Tuning a helical minibinder against a bacterial aspartic protease

We start with an 88-residue helical minibinder that lays its fifth helix across the target's strands, with its second and third helices helping alongside. The target is a bacterial clan AA aspartic protease, possibly just one domain of it.

Target: MGLIYADIELANAKNGSLKSMVVKALVDTGAMTLCIPEHIAIQLQLQEIDKREVTAADERRHVVPYVGPVQIKFANRTCFTGALVIGESVLLGAVPMEDMDLVISPSGQTVTVNPKSPNIPSVVVK

Starting design: DDLDEELEEAMRNPLFAAVFNGMLSSRRLRRFARRHPRRMRRLVRRFFERMEELLREGEDDEDRIKLRALFAFMDDWHRAARRAAARQ

Co-folded model of the target and the binder:
């Protein structure tokens, strides 16, 4: 199975006047959360709300910024999450996939909204 | 009830309300709450306990306290849900 990508919209949920970004995210169900590169965190003006420990490729544990709140949109689905600031690619992890009820298509090449629930309304939060 | 009053005050924060209401739209979260009401109550209690812990640790940004506690709640819930699924 090759690499799977999804185009997702990221926004700073704290500041609705900032423009959102559409980014190409690598689907990585081995990661639990959204991961974003530093330049995206800066462009979206995301605030550090916590620090999280991750295990890097050198097998050492590192403490990285956890920023947010981030709003993610895909098709008619949305969720709110924090993001780890790490790496050079946007990674779409298992938690946001589950929160938006997204699945990998039967061909294993694309991400889709779960076909068993195609018409679930997006949550509107004011 | 103290939990109701604390939740009502937290919902006055627009960011907390946005994240909390987005969370409530999750079919998996609502299903978990119906199937495991005592576990859900414990998770909610830990959420408020964490807010108090953050205040005692010297955090003074009210928005940051609420968001840290809320995203920690989401992590705890996801962990609990995966454990329940693995036992079946």
């Amino acid at each position: 199975m090759g690499l799977i990508y999804a185009d997702i919209e990221l926004a700073n949920a704290k500041n609705g006047s900032l423009k959102s970004m559409v980014v190409k995210a690598l689907v990585d169900t081995g990661a639990m959360t959204l991961c974003i590169p530093e330049h995206i965190a800066i462009q979206l003006q995301l605030q550090e709300i916590d620090k999280r420990e991750v295990t890097a490729a050198d097998e050492r544990r590192h403490v990285v910024p956890y920023v947010g709140p981030v709003q993610i949109k895909f098709a008619n689905r949305t969720c709110f999450t924090g993001a780890l600031v790490i790496g050079e690619s946007v990674l779409l992890g298992a938690v946001p996939m589950e929160d938006m009820d997204l699945v990998i298509s039967p061909s294993g090449q694309t991400v889709t909204v779960n076909p068993k629930s195609p018409n679930i309304p997006s949550v509107v939060v004011k | 009830d103290d939990l109701d009053e604390e939740l009502e005050e937290a919902m006055r924060n627009p960011l907390f309300a946005a994240v909390f209401n987005g969370m409530l739209s999750s079919r998996r979260l609502r299903r978990f709450a119906r199937r495991h009401p005592r576990r859900m109550r414990r998770l909610v209690r830990r959420f408020f306990e964490r807010m108090e812990e953050l205040l005692r640790e010297g955090e003074d940004d009210e928005d940051r306290i609420k968001l840290r506690a809320l995203f920690a709640f989401m992590d705890d819930w996801h962990r609990a849900a995966r454990r329940a699924a693995a036992r079946q």

The binder's Phe71 sits among target Ile49, Tyr66, Pro69 and Phe80, with salt bridges on either side. Every structure and outcome here is a computational prediction, presumably a reasonable guess, and none is measured. We compare each step with the working design, the best so far.

We begin with Asp63→Ser/Arg68→Gln, and predicted binding drops sharply. These fifth-helix residues formed salt bridges with target Lys14 and Asp50, respectively, and the neutral variant finds no reliable placement. Lost charge pairing is a plausible cause, though we cannot apportion it.

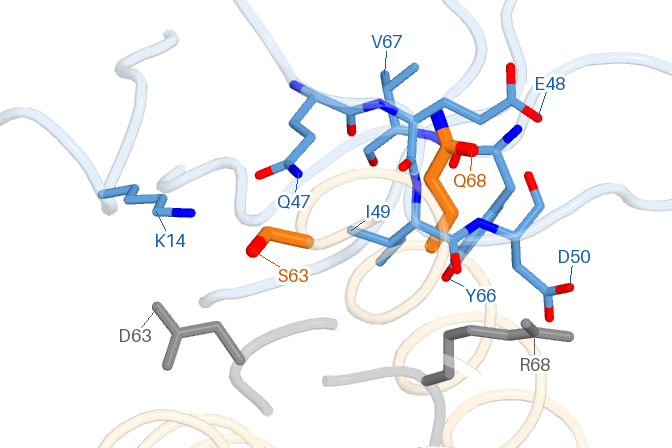
Asp63→Ser/Arg68→Gln overlaid on the earlier pose near target Lys14, Ile49 and Asp50, with old side chains gray, new ones orange and target residues blue. Here and below, any dashes link polar atoms that lie close in one sampled model; the text follows the consensus of the predictions, so the two can differ.

Phe71→Ser seems to strongly disfavor the modelled complex. The ring covered a largely hydrophobic patch, and without it the docking becomes uncertain. A small polar serine presumably cannot fill that space.

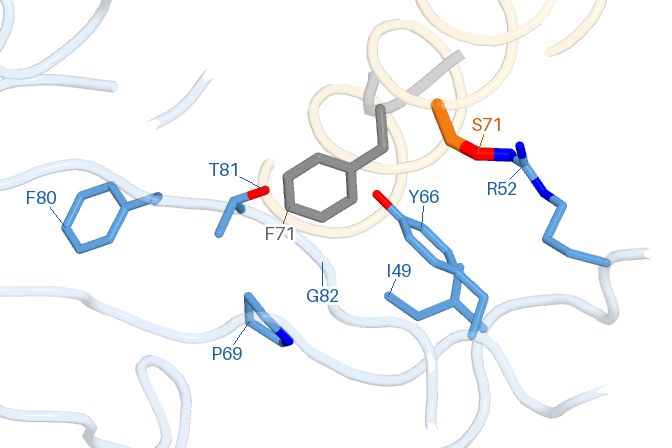
Phe71→Ser beside target Ile49, Tyr66, Pro69 and Phe80.

Arg28→Tyr, in the third helix, makes for a better predicted binder, and we keep it. Tyrosine gives up a salt bridge to target Glu98 but still lies against that residue. The binder shifts, and its Ser26 and His78 now pack against target Asp99, which may outweigh the lost charge.

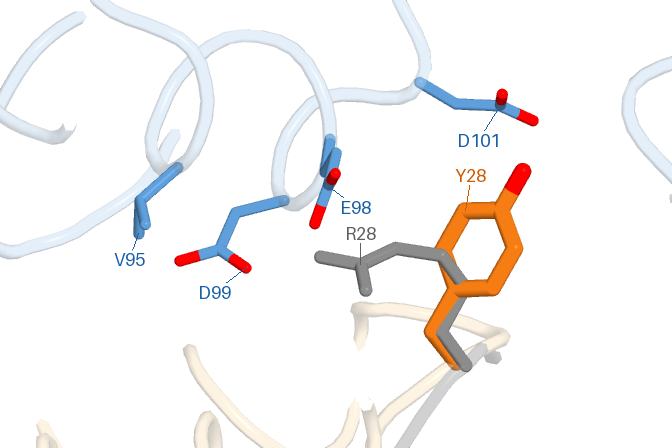
Arg28→Tyr near target Glu98, Asp99 and Asp101.

With Leu15→Thr, computed binding stays about level, so leucine remains. This second-helix position loses target Ala13 but holds Pro69, suggesting that a smaller side chain can do much of the job.

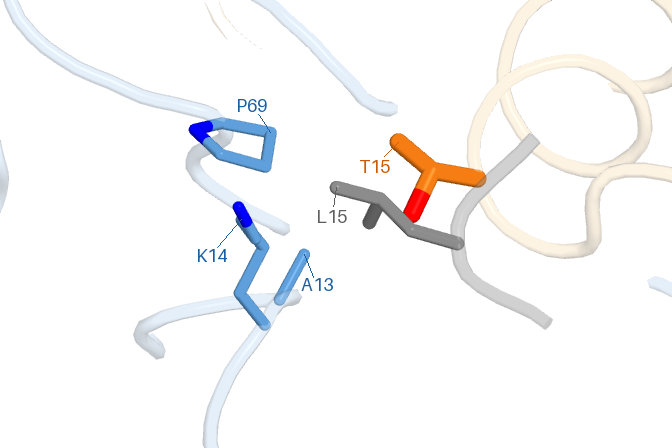
Leu15→Thr near target Ala13, Lys14 and Pro69.

Arg64→Gln/Asp75→Asn is predicted to disfavor the complex. Glutamine preserves the hydrogen bond to the backbone of target Glu48, whereas asparagine loses the salt bridge to target Arg52. That casts suspicion on position 75, without isolating it.

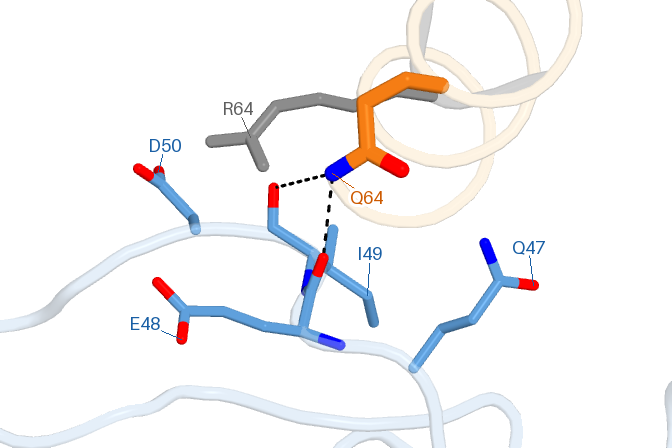
Arg64→Gln near target Gln47, Glu48 and Ile49.

Leu15→Ala/Ala18→Lys gives a worse binder in the model. Alanine trades target Ala13 and Pro69 for Lys14, while the new lysine reaches Phe80 and the Ala13 backbone. The binder moves and its Ser26 leaves target Asp99, perhaps cancelling those gains.

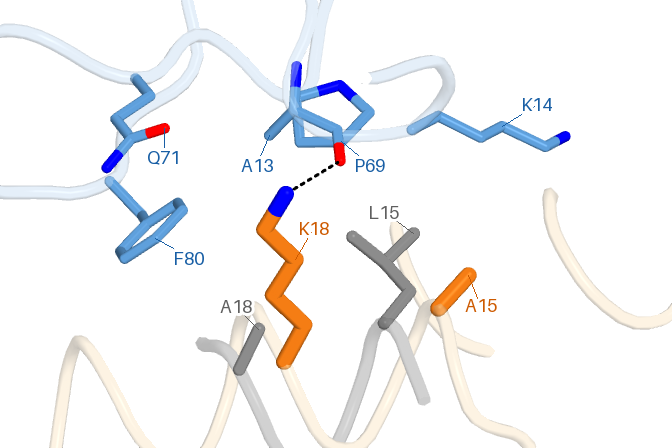
Leu15→Ala/Ala18→Lys near target Ala13, Lys14, Pro69 and Phe80.

Given Arg82→Gln, expected binding falls steeply. In the working design this fifth-helix arginine pairs with target Glu98, and with glutamine no convincing complex emerges. Polarity alone apparently cannot replace the long, charged side chain.

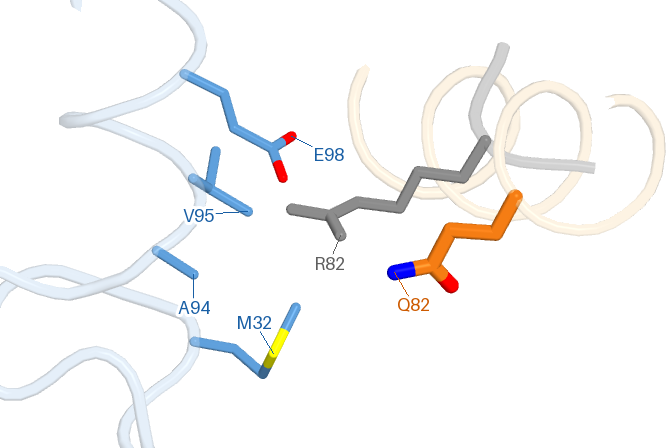
Arg82→Gln overlaid on the earlier pose near target Met32, Val95 and Glu98.

Gly22→Arg weighs heavily against the predicted complex. Glycine, in the second helix, only grazed target Phe80; arginine packs there and hydrogen-bonds to the Thr78 backbone, while binder Leu15 loses target Ala13. The contacts hardly explain so large a drop, though crowding is possible.

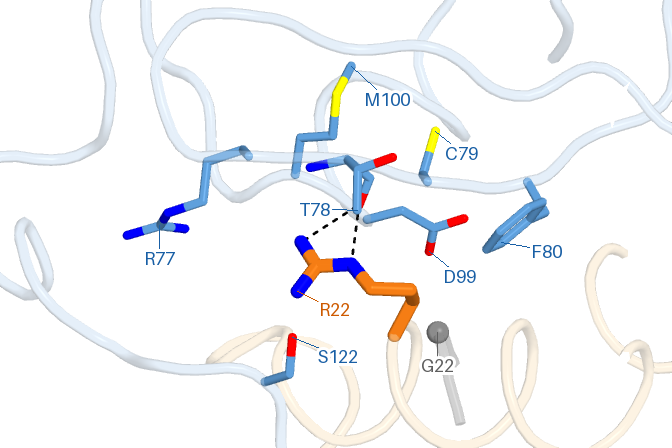
Gly22→Arg near target Thr78, Phe80 and Asp99.

His78→Asn yields a far worse predicted binder. From the fifth helix, histidine rested on target Val95 and hydrogen-bonded to Asp99. Asparagine retains only Val95, and the pose shifts, so it may be too short to serve both.

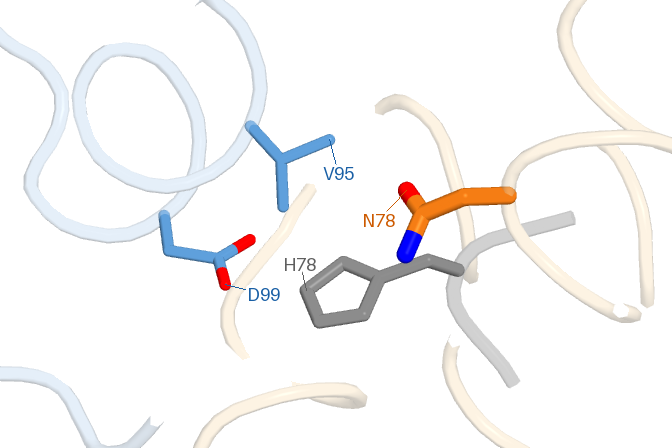
His78→Asn near target Val95 and Asp99.

With Arg82→Ala, modelled binding also plunges. The bridge to target Glu98 is again removed, and the placement is unreliable. Together with glutamine, this suggests that the positive charge helps anchor this end of the helix.

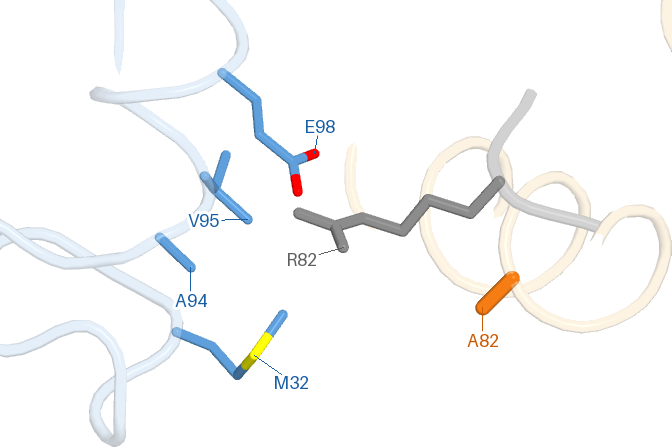
Arg82→Ala near target Met32, Val95 and Glu98.

Val19→Gly/Ser26→Asn seems to favor the computed complex, and both edits join the working design. In the loop after the second helix, serine merely leaned on target Asp99; asparagine's amide hydrogen-bonds to both Glu98 and Asp99. Glycine largely vacates target Phe80, where binder Leu70 and Phe71 now pack. Either change could supply the benefit.

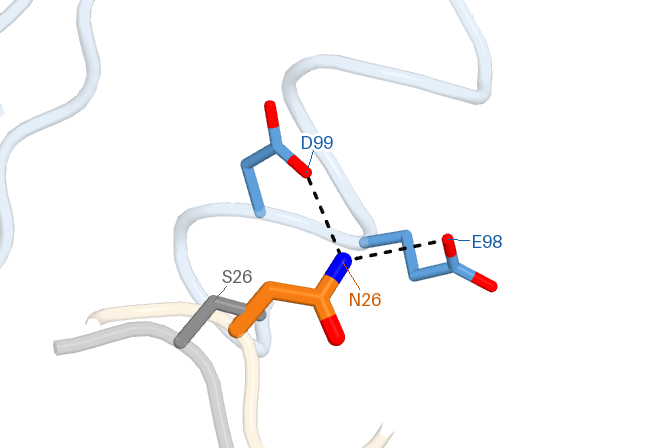
Ser26→Asn near target Glu98 and Asp99.

Leu29→Pro/Leu67→Ile makes for a much worse binder by prediction. Isoleucine keeps leucine's partners, target Ile49 and Pro69. Proline loses a glancing contact with target Asp99, and binder Asn26 and Tyr28 loosen from target Glu98. Proline may distort the third helix, but the edits are not separated.

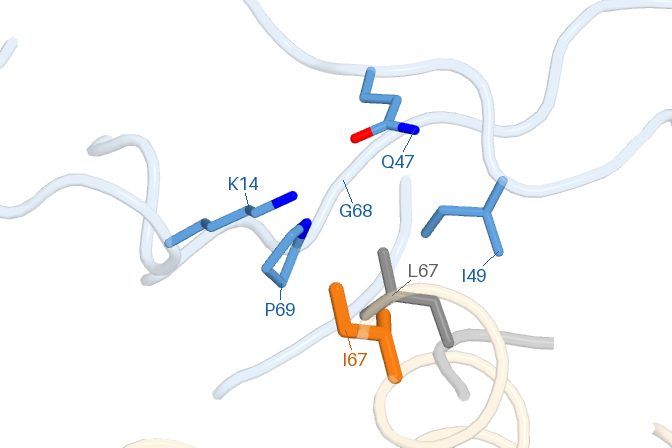
Leu67→Ile near target Ile49 and Pro69.

Given Asp4→Leu/Glu8→Arg, predicted binding rises, and we carry both forward. Neither first-helix position holds a steady target contact, before or after. Binder Arg82 gains packing on target Met32, but the contacts offer no direct explanation. An effect on the fold or overall charge is conceivable.

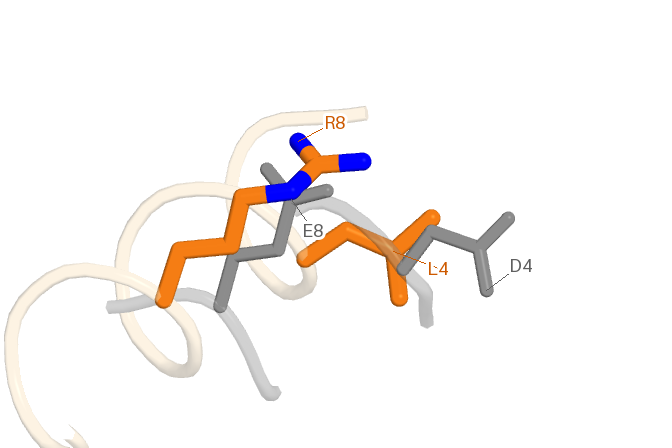
Asp4→Leu/Glu8→Arg, with the old binder overlaid on the new pose and no target residue near enough to draw.

Arg68→Phe/Arg82→Leu strongly disfavors the complex in the calculation. The arginines had paired with target Asp50 and rested on Met32, respectively, and the variant has no dependable pose. Hydrophobic bulk seems a poor substitute in these partly acidic surroundings.

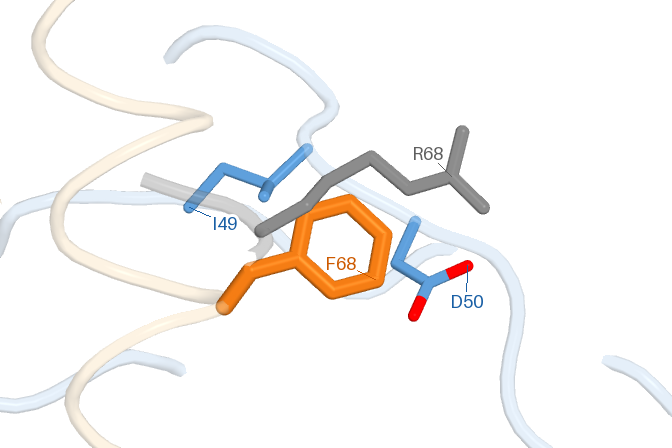
Arg68→Phe overlaid on the earlier pose near target Ile49 and Asp50.

Ser25→Gly produces a far worse modelled binder. Serine only brushed target Asp99, yet without it the pose shifts and binder Asn26 loses its hydrogen bonds to the target. Glycine may make the end of the second helix too flexible.

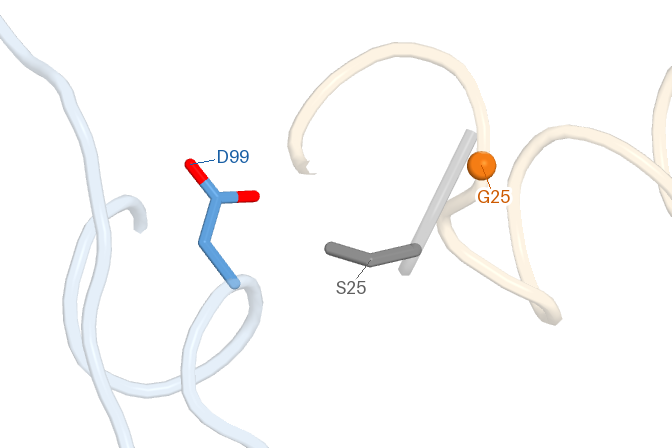
Ser25→Gly near target Asp99.

With Ala18→Leu/Ser25→Gly, expected binding again drops sharply. Leucine only skims target Phe80 and Val125, and binder Leu70 and Met74 leave Phe80 as the pose moves. Gly25 was costly alone, so we can say only that leucine does not rescue it.

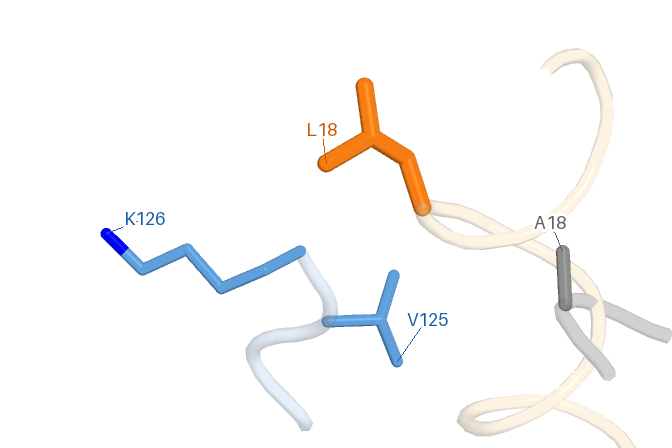
Ala18→Leu near target Val125 and Lys126, with the old binder overlaid on the new pose.

Gly22→Ala/Arg87→Ala is predicted to strongly disfavor the complex. Neither original residue steadily touched the target. Ala22 now grazes target Phe80, while binder Ala18 leaves it and the contacts with target Glu98 weaken. As with arginine, position 22 may lack room, though the edit at 87 could contribute.

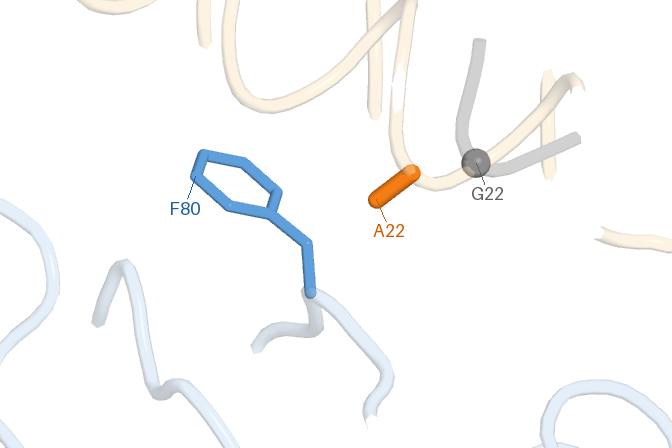
Gly22→Ala near target Phe80.

Tyr28→Thr/His78→Arg makes for a much worse computed binder. Arginine keeps target Val95 and forms a salt bridge with Asp99, but threonine moves from Glu98 to Val123 and Val125. The pose shifts and binder Asn26 loses its hydrogen bonds, apparently more than a new bridge can repay.

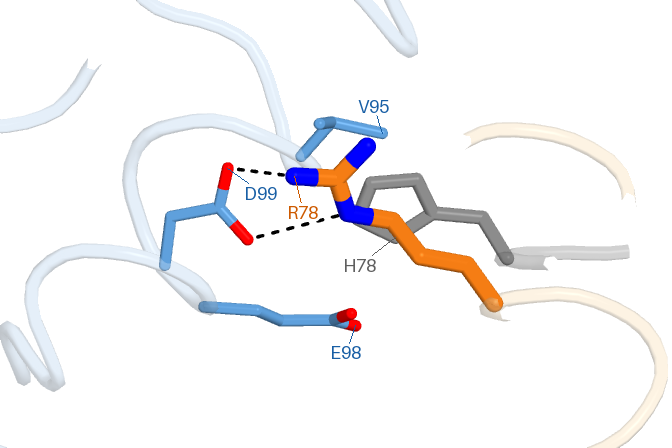
His78→Arg near target Val95, Glu98 and Asp99.

The best design overall carries Asp4→Leu/Glu8→Arg/Val19→Gly/Ser26→Asn/Arg28→Tyr. It is predicted to bind far better than the start, with a confidently modelled interface.

Final design: DDLLEELREAMRNPLFAAGFNGMLSNRYLRRFARRHPRRMRRLVRRFFERMEELLREGEDDEDRIKLRALFAFMDDWHRAARRAAARQ

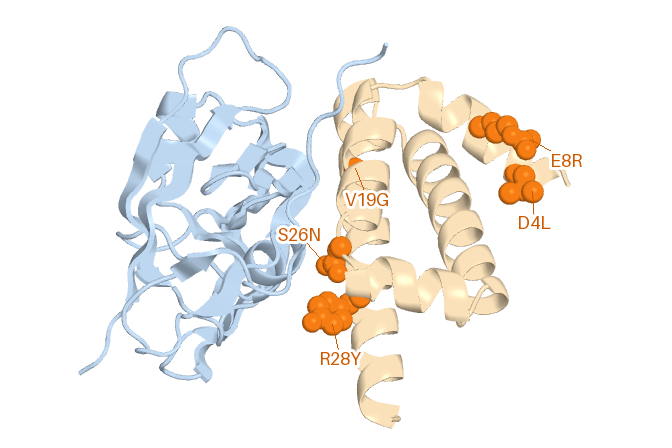
The final complex, with the target pale blue, the binder pale orange and side chains that differ from the start as orange spheres.

So what does this target want? The predictions favor a hydrophobic center: the binder's aromatic Phe71, flanked by Leu67, Leu70 and Met74, covering target Ile49, Pro69 and Phe80. Around it they favor complementary charges, with binder Asp63, Arg68 and Asp75 facing target Lys14, Asp50 and Arg52, although these were tested only in paired edits. Near target Glu98 and Asp99, they favor the binder's hydrogen-bonding Asn26 and His78, aromatic Tyr28 and positively charged Arg82.

The same predictions advise against shrinking Phe71, neutralizing Arg82, replacing His78 with asparagine or putting glycine at 25, and, less certainly, against enlarging Gly22 or putting proline at 29. An added contact appears to help only if the rest of the interface stays seated.